Mutations in a nanobody designed against the S-Ena type endospore appendage of Bacillaceae

Target, S-Ena type endospore appendage: MNCYNKPLGWKEDKCPPRPKVECKTVQFENCAPFSGTGNQSVNTIFDVESNNIPVIAAGTVENFSSQAINVRFERSVSNQPIVLLVQPQSSLTFVYDHLTRIATTGTAPEKTYHGSLKIQVNYSFETKCER

Starting nanobody (numbered sequentially, not by an antibody scheme): QVQLAESGGGLVQPGGSLRLSCSASGGTEYLWLMGWYRQAPGKQRELVASILFDGDGNTNYADSVKGRFTISRDNVEKRVYLEMNNLKPEDTAVYYCNARFDDDLYWGQGTQVTVSS

Here is the predicted structure of the unmutated complex.
């Protein structure tokens, strides 16, 4: 609340402040291992509920296994996912807005794969400030 | 309902060539990957080659076929090809096409390739 200063000797009345609209930025950072088996099942390694708040994500998918893996990036603004191949013992760096899902599949049937996802996520939303 | 149709298998002499074709039809989901796998008698099914139907069309080959086999695609017809050159007896197998639509993986019924003198 912002109240005026009043003449000398006068007790200050404090009015409640009007609600303010503020933009807050949330940052989230994580490094998480992942594993999967074969090419049949899809393994979700990052998932964001709802498309109401656009998420900007930057990160690295590392493939520590001996088979190549497919990495699929889904975005709320497109029905067409982005799919990239990560070679054995290699990595993929990405920066996408509106990212909703990262999923992996192996390329060799019945063989395990594993790696890590390093990711930083940023998003903004409005808040009210009240007393 | 997604359906895959393979063609082009057969009997060939060592050192010969074959071209396999596979088309994907049906389905309302997004096709993003097609590939060729093979299974020899008594062995597990293994990757031969795969190609992305999105982006730059990145390919993945088994080491045993690099330099001899070439995978290619036709995005409009949802079709994948496997050009097999310098065939060896160890390439004898049933070759399966597969296609991934979103999270789902579909397999063809297979086509026999036999390399024999």
């Amino acid at each position: 609340m912002n109240c005026y200063n009043k003449p000398l000797g006068w007790k200050e009345d404090k009015c409640p402040p009007r609600p303010k609209v503020e933009c807050k930025t949330v940052q989230f950072e994580n490094c998480a291992p992942f594993s999967g088996t074969g090419n049949q099942s899809v393994n979700t390694i990052f998932d964001v509920e709802s498309n109401n708040i656009p998420v900007i994500a930057a990160g690295t998918v590392e493939n520590f296994s001996s088979q190549a893996i497919n990495v699929r990036f889904e975005r709320s603004v497109s029905n067409q996912p982005i799919v990239l191949l990560v070679q054995p013992q290699s990595s993929l760096t990405f920066v996408y807005d509106h990212l909703t899902r990262i999923a992996t599949t192996g390329t060799a049937p019945e063989k395990t794969y594993h790696g890590s996802l390093k990711i930083q996520v940023n998003y903004s939303f409005e808040t009210k400030c009240e007393r | 309902q997604v359906q895959l149709a393979e063609s082009g298998g057969g009997l060939v002499q060592p050192g010969g060539s074959l071209r396999l074709s596979c088309s994907a039809s049906g389905g309302t989901e997004y096709l993003w990957l097609m590939g060729w796998y093979r299974q020899a008698p008594g062995k597990q099914r293994e990757l031969v080659a795969s190609i992305l139907f999105d982006g730059d069309g990145n390919t993945n080959y088994a080491d045993s076929v690099k330099g001899r086999f070439t995978i290619s695609r036709d995005n409009v017809e949802k079709r994948v090809y496997l050009e097999m050159n310098n065939l060896k007896p160890e390439d004898t197998a049933v070759y399966y096409c597969n296609a991934r639509f979103d999270d789902d993986l579909y397999w063809g019924q297979g086509t026999q390739v036999t390399v024999s003198s």

All structures and outcomes here are computational predictions, and none has been tested by experiment.

Round 1. L52F is predicted to impair binding severely. In the parent, here the starting design, L52 of CDR2 rests against V83 on a target strand. With phenylalanine, the model finds no reliable binding pose. Both side chains are hydrophobic, so the likely problem is a ring too large or rigid for the space beside that valine.

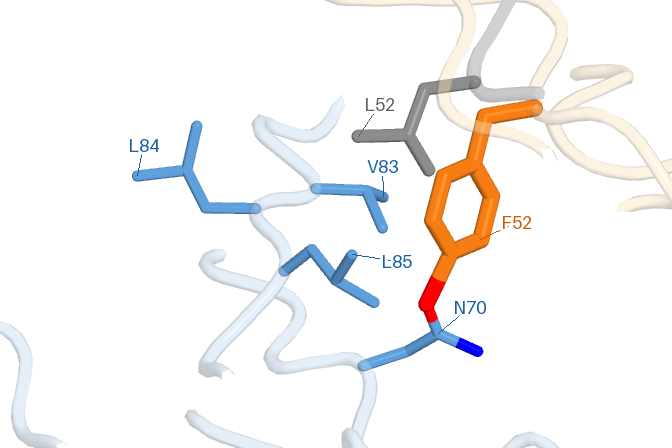
L52F near target N70, V83, L84 and L85, with the old side chain gray, the new one orange and target residues blue. Dashes in these pictures mark polar contacts in a single prediction; only those that persist from model to model count as bonds in the text.

Round 2. D54L+D102Y+L105R is expected to reduce affinity sharply. In the parent, D54 of CDR2 only grazes target P81, while in CDR3 the backbone of D102 hydrogen bonds to target R72 and L105 lies against target N39 and Q40. The variant has no dependable placement, and this round cannot apportion the loss among its mutations.

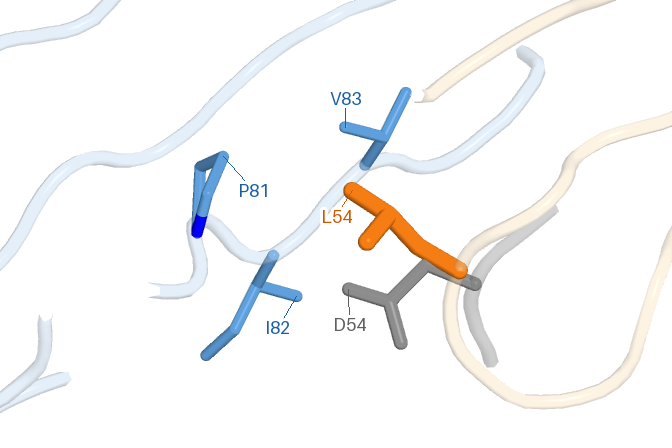
D54L overlaid on the parent's pose, with target P81, I82 and V83.

Round 3. L105R alone is predicted to destabilize the complex greatly. Leucine covers the target loop at N39 and Q40, whereas the arginine variant cannot be positioned with confidence. Although that loop is polar, it may have no room for a long, charged side chain. This mutation could by itself account for round 2.

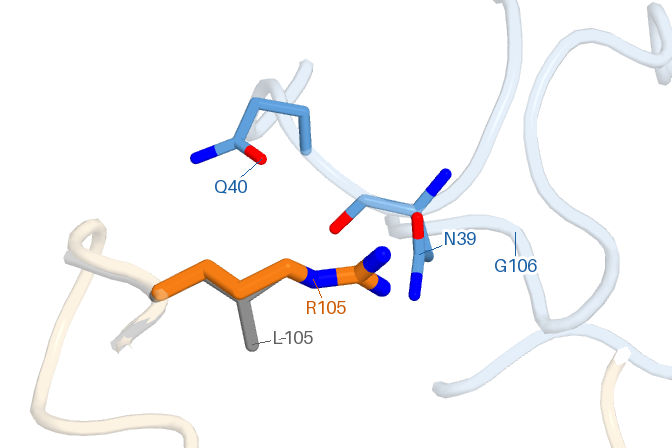
L105R overlaid on the parent's pose, with target G38's neighbor N39, Q40 and G106.

Round 4. D103G is predicted to diminish binding drastically. The parent's D103, in CDR3, packs against target V42 and forms salt bridges with target R72 and R101. Glycine offers neither packing nor charge, and no credible pose remains. Pairing with the arginines appears to outweigh any repulsion from nearby target E74, though added loop flexibility could also contribute to the loss.

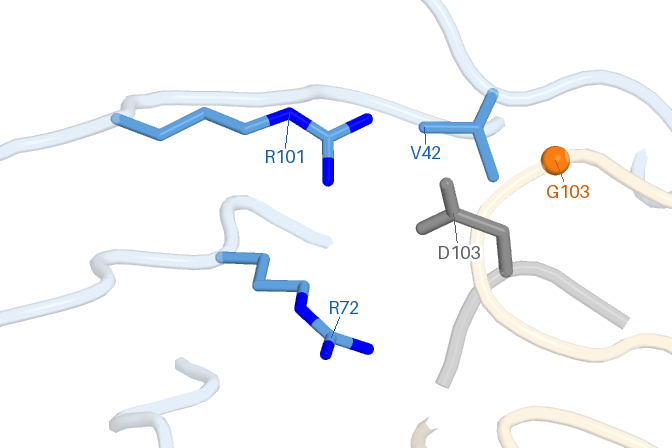
D103G with target V42, R72 and R101.

Round 5. L105P is predicted to impair binding heavily. Leucine's contact with target N39 and Q40 gives way to an uncertain pose. Proline is compact and uncharged, but it restricts the backbone and lacks an amide hydrogen, so it may keep CDR3 from lying properly along this target loop.

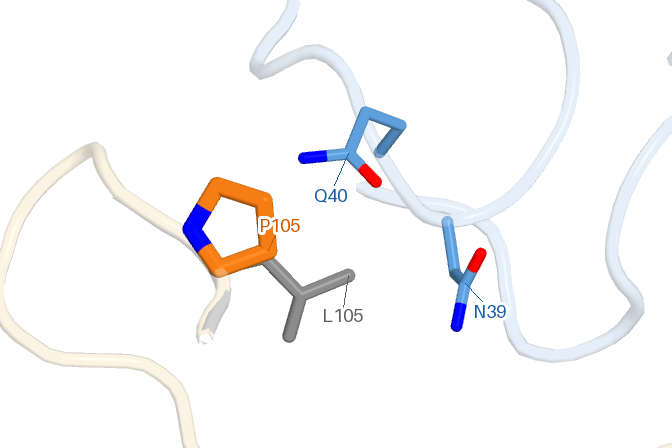
L105P overlaid on the parent's pose, with target N39 and Q40.

Round 6. Y30T+L52Y+L105R is expected to reduce affinity by a wide margin. Threonine replaces the CDR1 ring that lies on target Q80 and P81, tyrosine puts a ring beside target V83, and arginine again displaces the leucine at target N39 and Q40. No reliable pose emerges. Since L105R is damaging alone, little can be concluded about the other mutations.

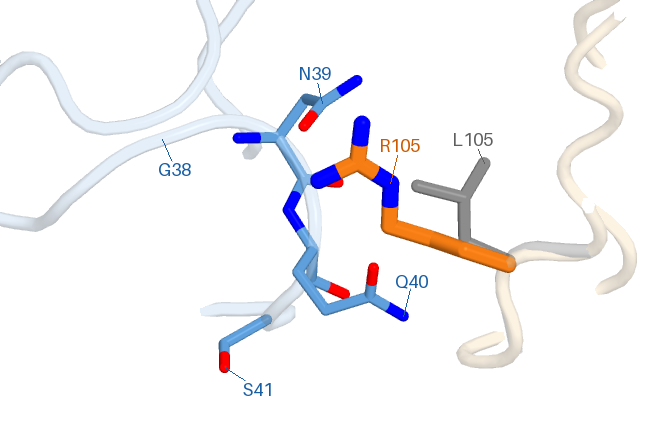
L105R overlaid on the parent's pose, with target G38, N39, Q40 and S41.

Round 7. D102E is predicted to leave binding essentially unchanged, and the parent is retained. Glutamate keeps the hydrogen bond to target R72, as befits a bond made by the backbone. Its longer side chain brings negative charge near target E74, with no evident net cost.

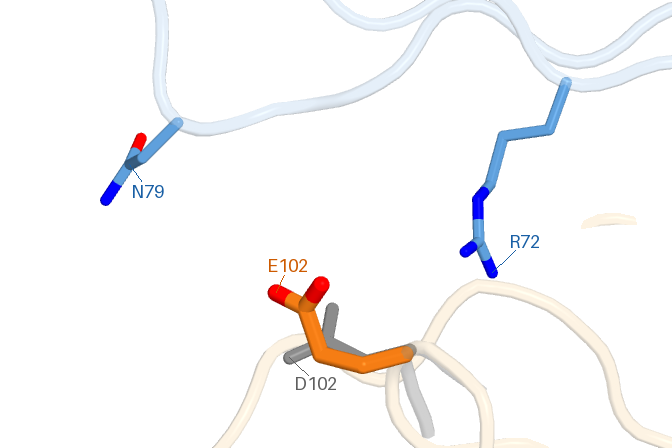
D102E with target R72 and N79.

Round 8. N58T is predicted to boost binding, and the variant becomes the parent. N58 of CDR2 has no persistent contact with the target, whereas threonine packs against target L85, which framework N60 also touches. Threonine's methyl group plausibly suits the leucine better than a polar amide does.

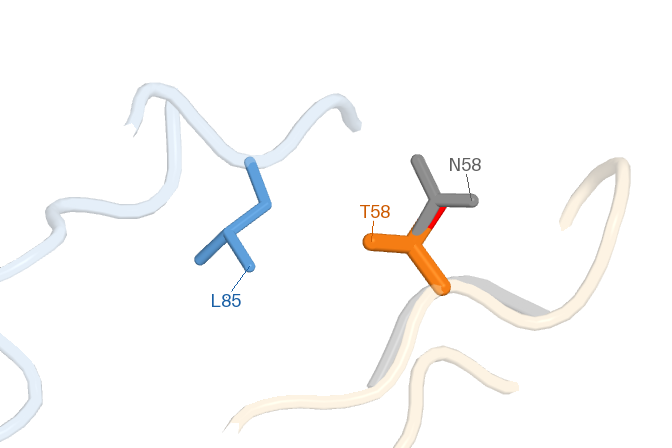
N58T with target L85.

Round 9. D102G is predicted to stabilize the complex and is carried forward alongside N58T. The backbone hydrogen bond to target R72 survives removal of the side chain, and binder D54 gains a hydrogen bond to target Q80. Together with round 7, this suggests that position 102 works mainly through its backbone. Glycine may let CDR3 settle more comfortably, or may help by removing an acid from the general vicinity of target E74.

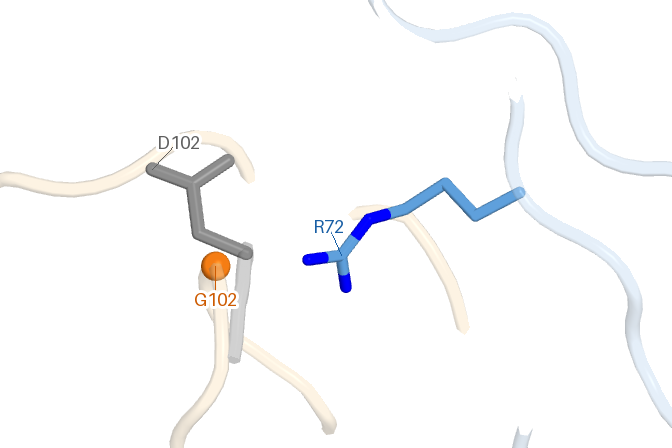
D102G with target R72.

Round 10. D54Y+T59K+D103E is predicted to diminish binding steeply. In the parent, D54 hydrogen bonds to target Q80, T59 of CDR2 brushes target L85, and D103 pairs with target R72 and R101. The variant has no trustworthy pose. Glutamate preserves the charge at 103 but lengthens its reach, which could misalign the salt bridges; the new ring or the lysine could equally be responsible.

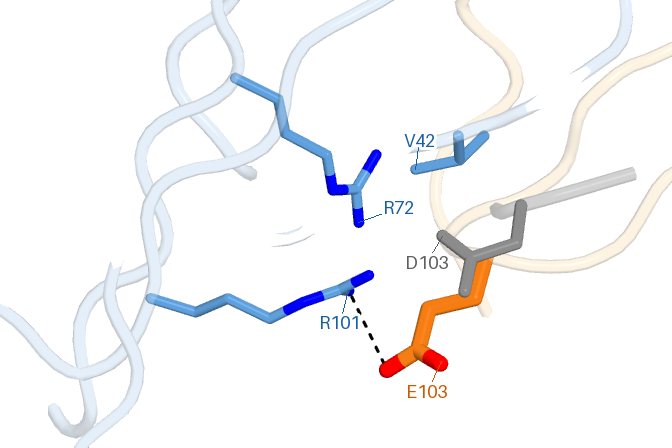
D103E with target V42, R72 and R101.

Round 11. D103W is predicted to destabilize the complex severely. Tryptophan sets a bulky, neutral ring where aspartate lay against target V42 and paired with target R72 and R101, and the model cannot settle on a pose. With both glycine and tryptophan faring so poorly, the loss of a short, negatively charged side chain is the simplest shared explanation.

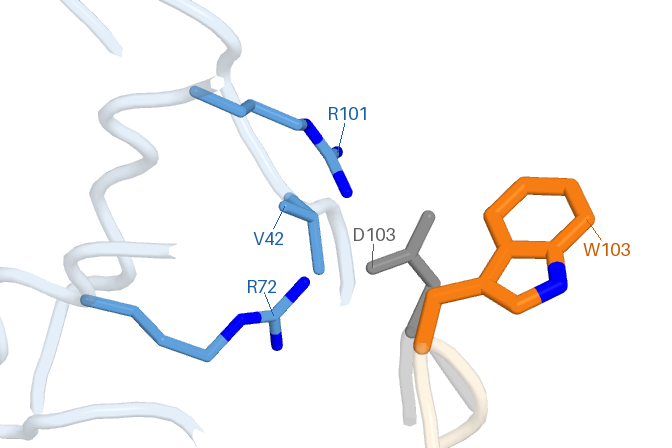
D103W overlaid on the parent's pose, with target V42, R72 and R101.

Round 12. T58D is expected to reduce affinity, and threonine stays. Where T58 packs against target L85, aspartate scarcely reaches it, consistent with a carboxylate being a poor partner for leucine. New packing elsewhere, of binder L52 on target L84 and binder R100 on target V42, does not make up the difference.

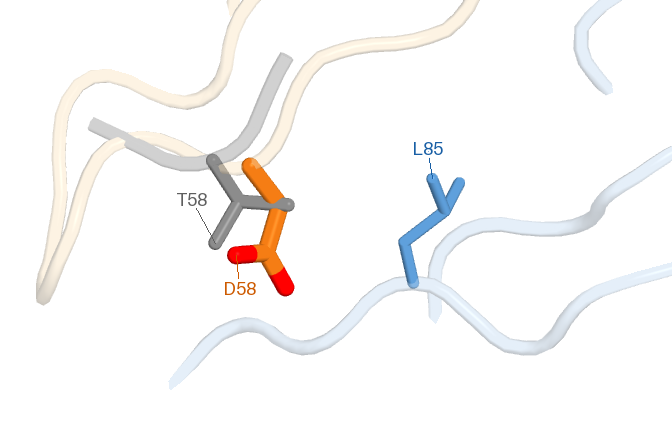
T58D with target L85.

Round 13. W32F+L52T+L105H is predicted to impair binding greatly. In the parent, W32 of CDR1 spans target N70, R72 and V83, L52 meets target V83, and L105 covers target N39 and Q40. The mutations shrink the ring at 32 and make the other positions more polar, leaving no well-defined pose. None is tested alone, so the cause remains open.

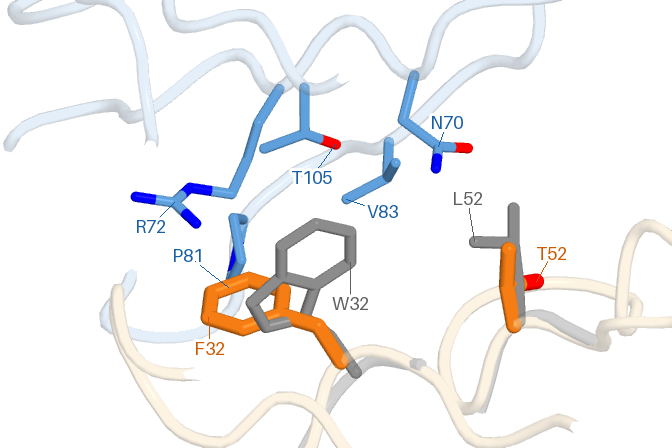
W32F and L52T overlaid on the parent's pose, with target N70, R72, P81, V83 and T105.

Round 14. W32A is predicted to diminish binding profoundly. The parent's indole lies across target N70, R72 and V83, on neighboring parts of the strand surface, and with alanine the placement becomes unreliable. A broad aromatic face can cover both a valine and the flank of an arginine, which a methyl group presumably cannot.

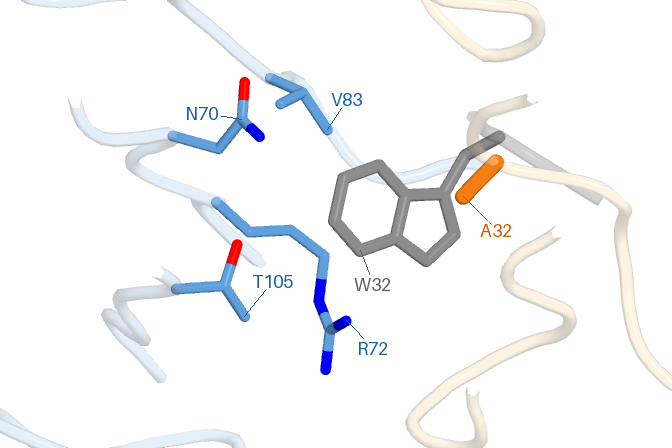
W32A overlaid on the parent's pose, with target N70, R72, V83 and T105.

Round 15. Y30L is predicted to destabilize the complex and is not kept. Leucine still packs against target Q80 and P81 but cannot make tyrosine's hydrogen bond to Q80. Binder D54 also loses its bond to that glutamine, while binder L105 gains a backbone hydrogen bond to target Q40. Hydrophobic contact alone seems to serve less well here than a ring bearing a hydroxyl.

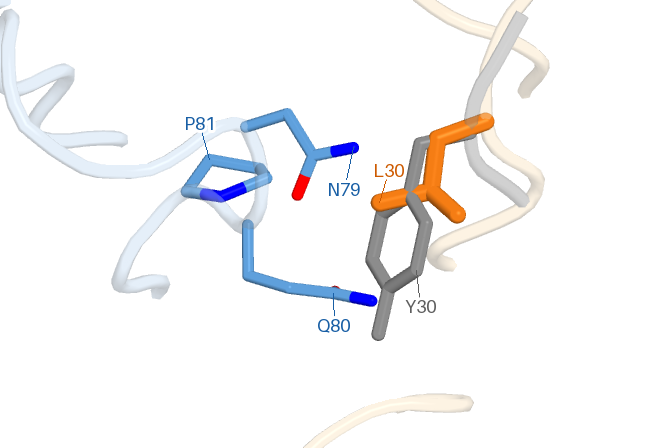
Y30L with target N79, Q80 and P81.

Round 16. D56F is expected to enhance affinity, and it joins N58T and D102G in the parent. Neither aspartate nor phenylalanine at this CDR2 position touches the target consistently. Elsewhere, binder L52 adds packing on target L84, binder R100 adds packing on target V42, and binder D54 loses its hydrogen bond to target Q80. The same gains accompany the setback in round 12, so the contacts do not explain the result; an indirect effect on loop shape is possible.

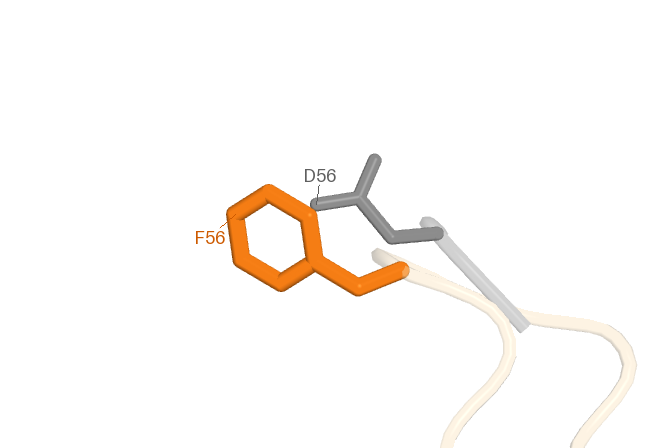
D56F, with no target residue near enough to be drawn.

Round 17. L52A+R100F+L105A is predicted to improve binding, and all three mutations are kept. A52 still touches target V83 but gives up leucine's contact with target L84. In CDR3, R100 had hydrogen bonded to the backbone of target N39 and Q40 and touched V42; F100 instead packs across target N39, S41, V42 and T105. A105 leaves target N39 but stays against Q40, forming a backbone-to-backbone hydrogen bond with it.

The surrounding contacts shift as well. Binder W32 trades target N70 for V42, binder L33 takes up N70, and framework L47 reaches target T107. Binder T58 no longer packs on target L85, and framework W107 loses its hydrogen bond to target Q40. The smaller side chains may let the nanobody seat differently around the new ring, but no single mutation can be credited.

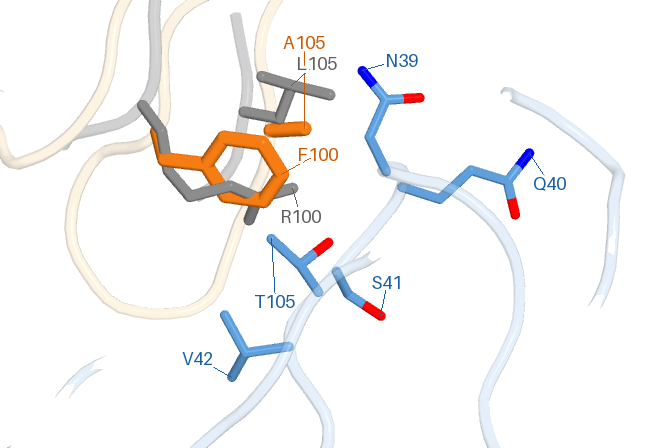
R100F and L105A with target N39, Q40, S41, V42 and T105.

The best design overall is the round 17 variant, L52A+D56F+N58T+R100F+D102G+L105A relative to the start. It is predicted to bind far better than the starting nanobody, and its interface is modelled with confidence.

Final nanobody: QVQLAESGGGLVQPGGSLRLSCSASGGTEYLWLMGWYRQAPGKQRELVASIAFDGFGTTNYADSVKGRFTISRDNVEKRVYLEMNNLKPEDTAVYYCNAFFGDDAYWGQGTQVTVSS

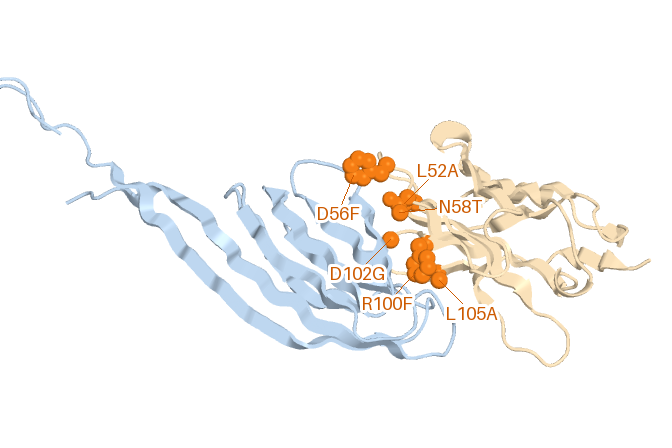
The final complex, with the target pale blue, the binder pale orange and side chains that differ from the start as orange spheres.

The predictions favor a binder that engages the target's strand surface around R72 and V83 together with its N39–V42 loop. The clearest preferences are for aspartate at binder position 103, pairing with target R72 and R101, and a broad aromatic at 32, where tryptophan covers target V42, R72 and V83. Tyrosine is favored over leucine at 30, and in the final model it packs on target P81 and hydrogen bonds to target R72 and E74. Glycine suits 102, which binds target R72 through its backbone.

Phenylalanine at 100 with alanine at 52 and 105 is favored as a set, placing a ring on the target loop and small side chains against target V83 and Q40. Threonine at 58 and phenylalanine at 56 each help when introduced, although neither has a steady target contact in the final model. Framework Y37, against target N39, T107 and P109, and framework N60, against target L85, contribute contacts in both the starting and final models but are never varied.

The predictions argue against replacing the acid at 103 with a neutral residue, cutting 32 down to alanine, exchanging tyrosine for leucine at 30, and placing phenylalanine at 52, aspartate at 58, or arginine or proline at 105.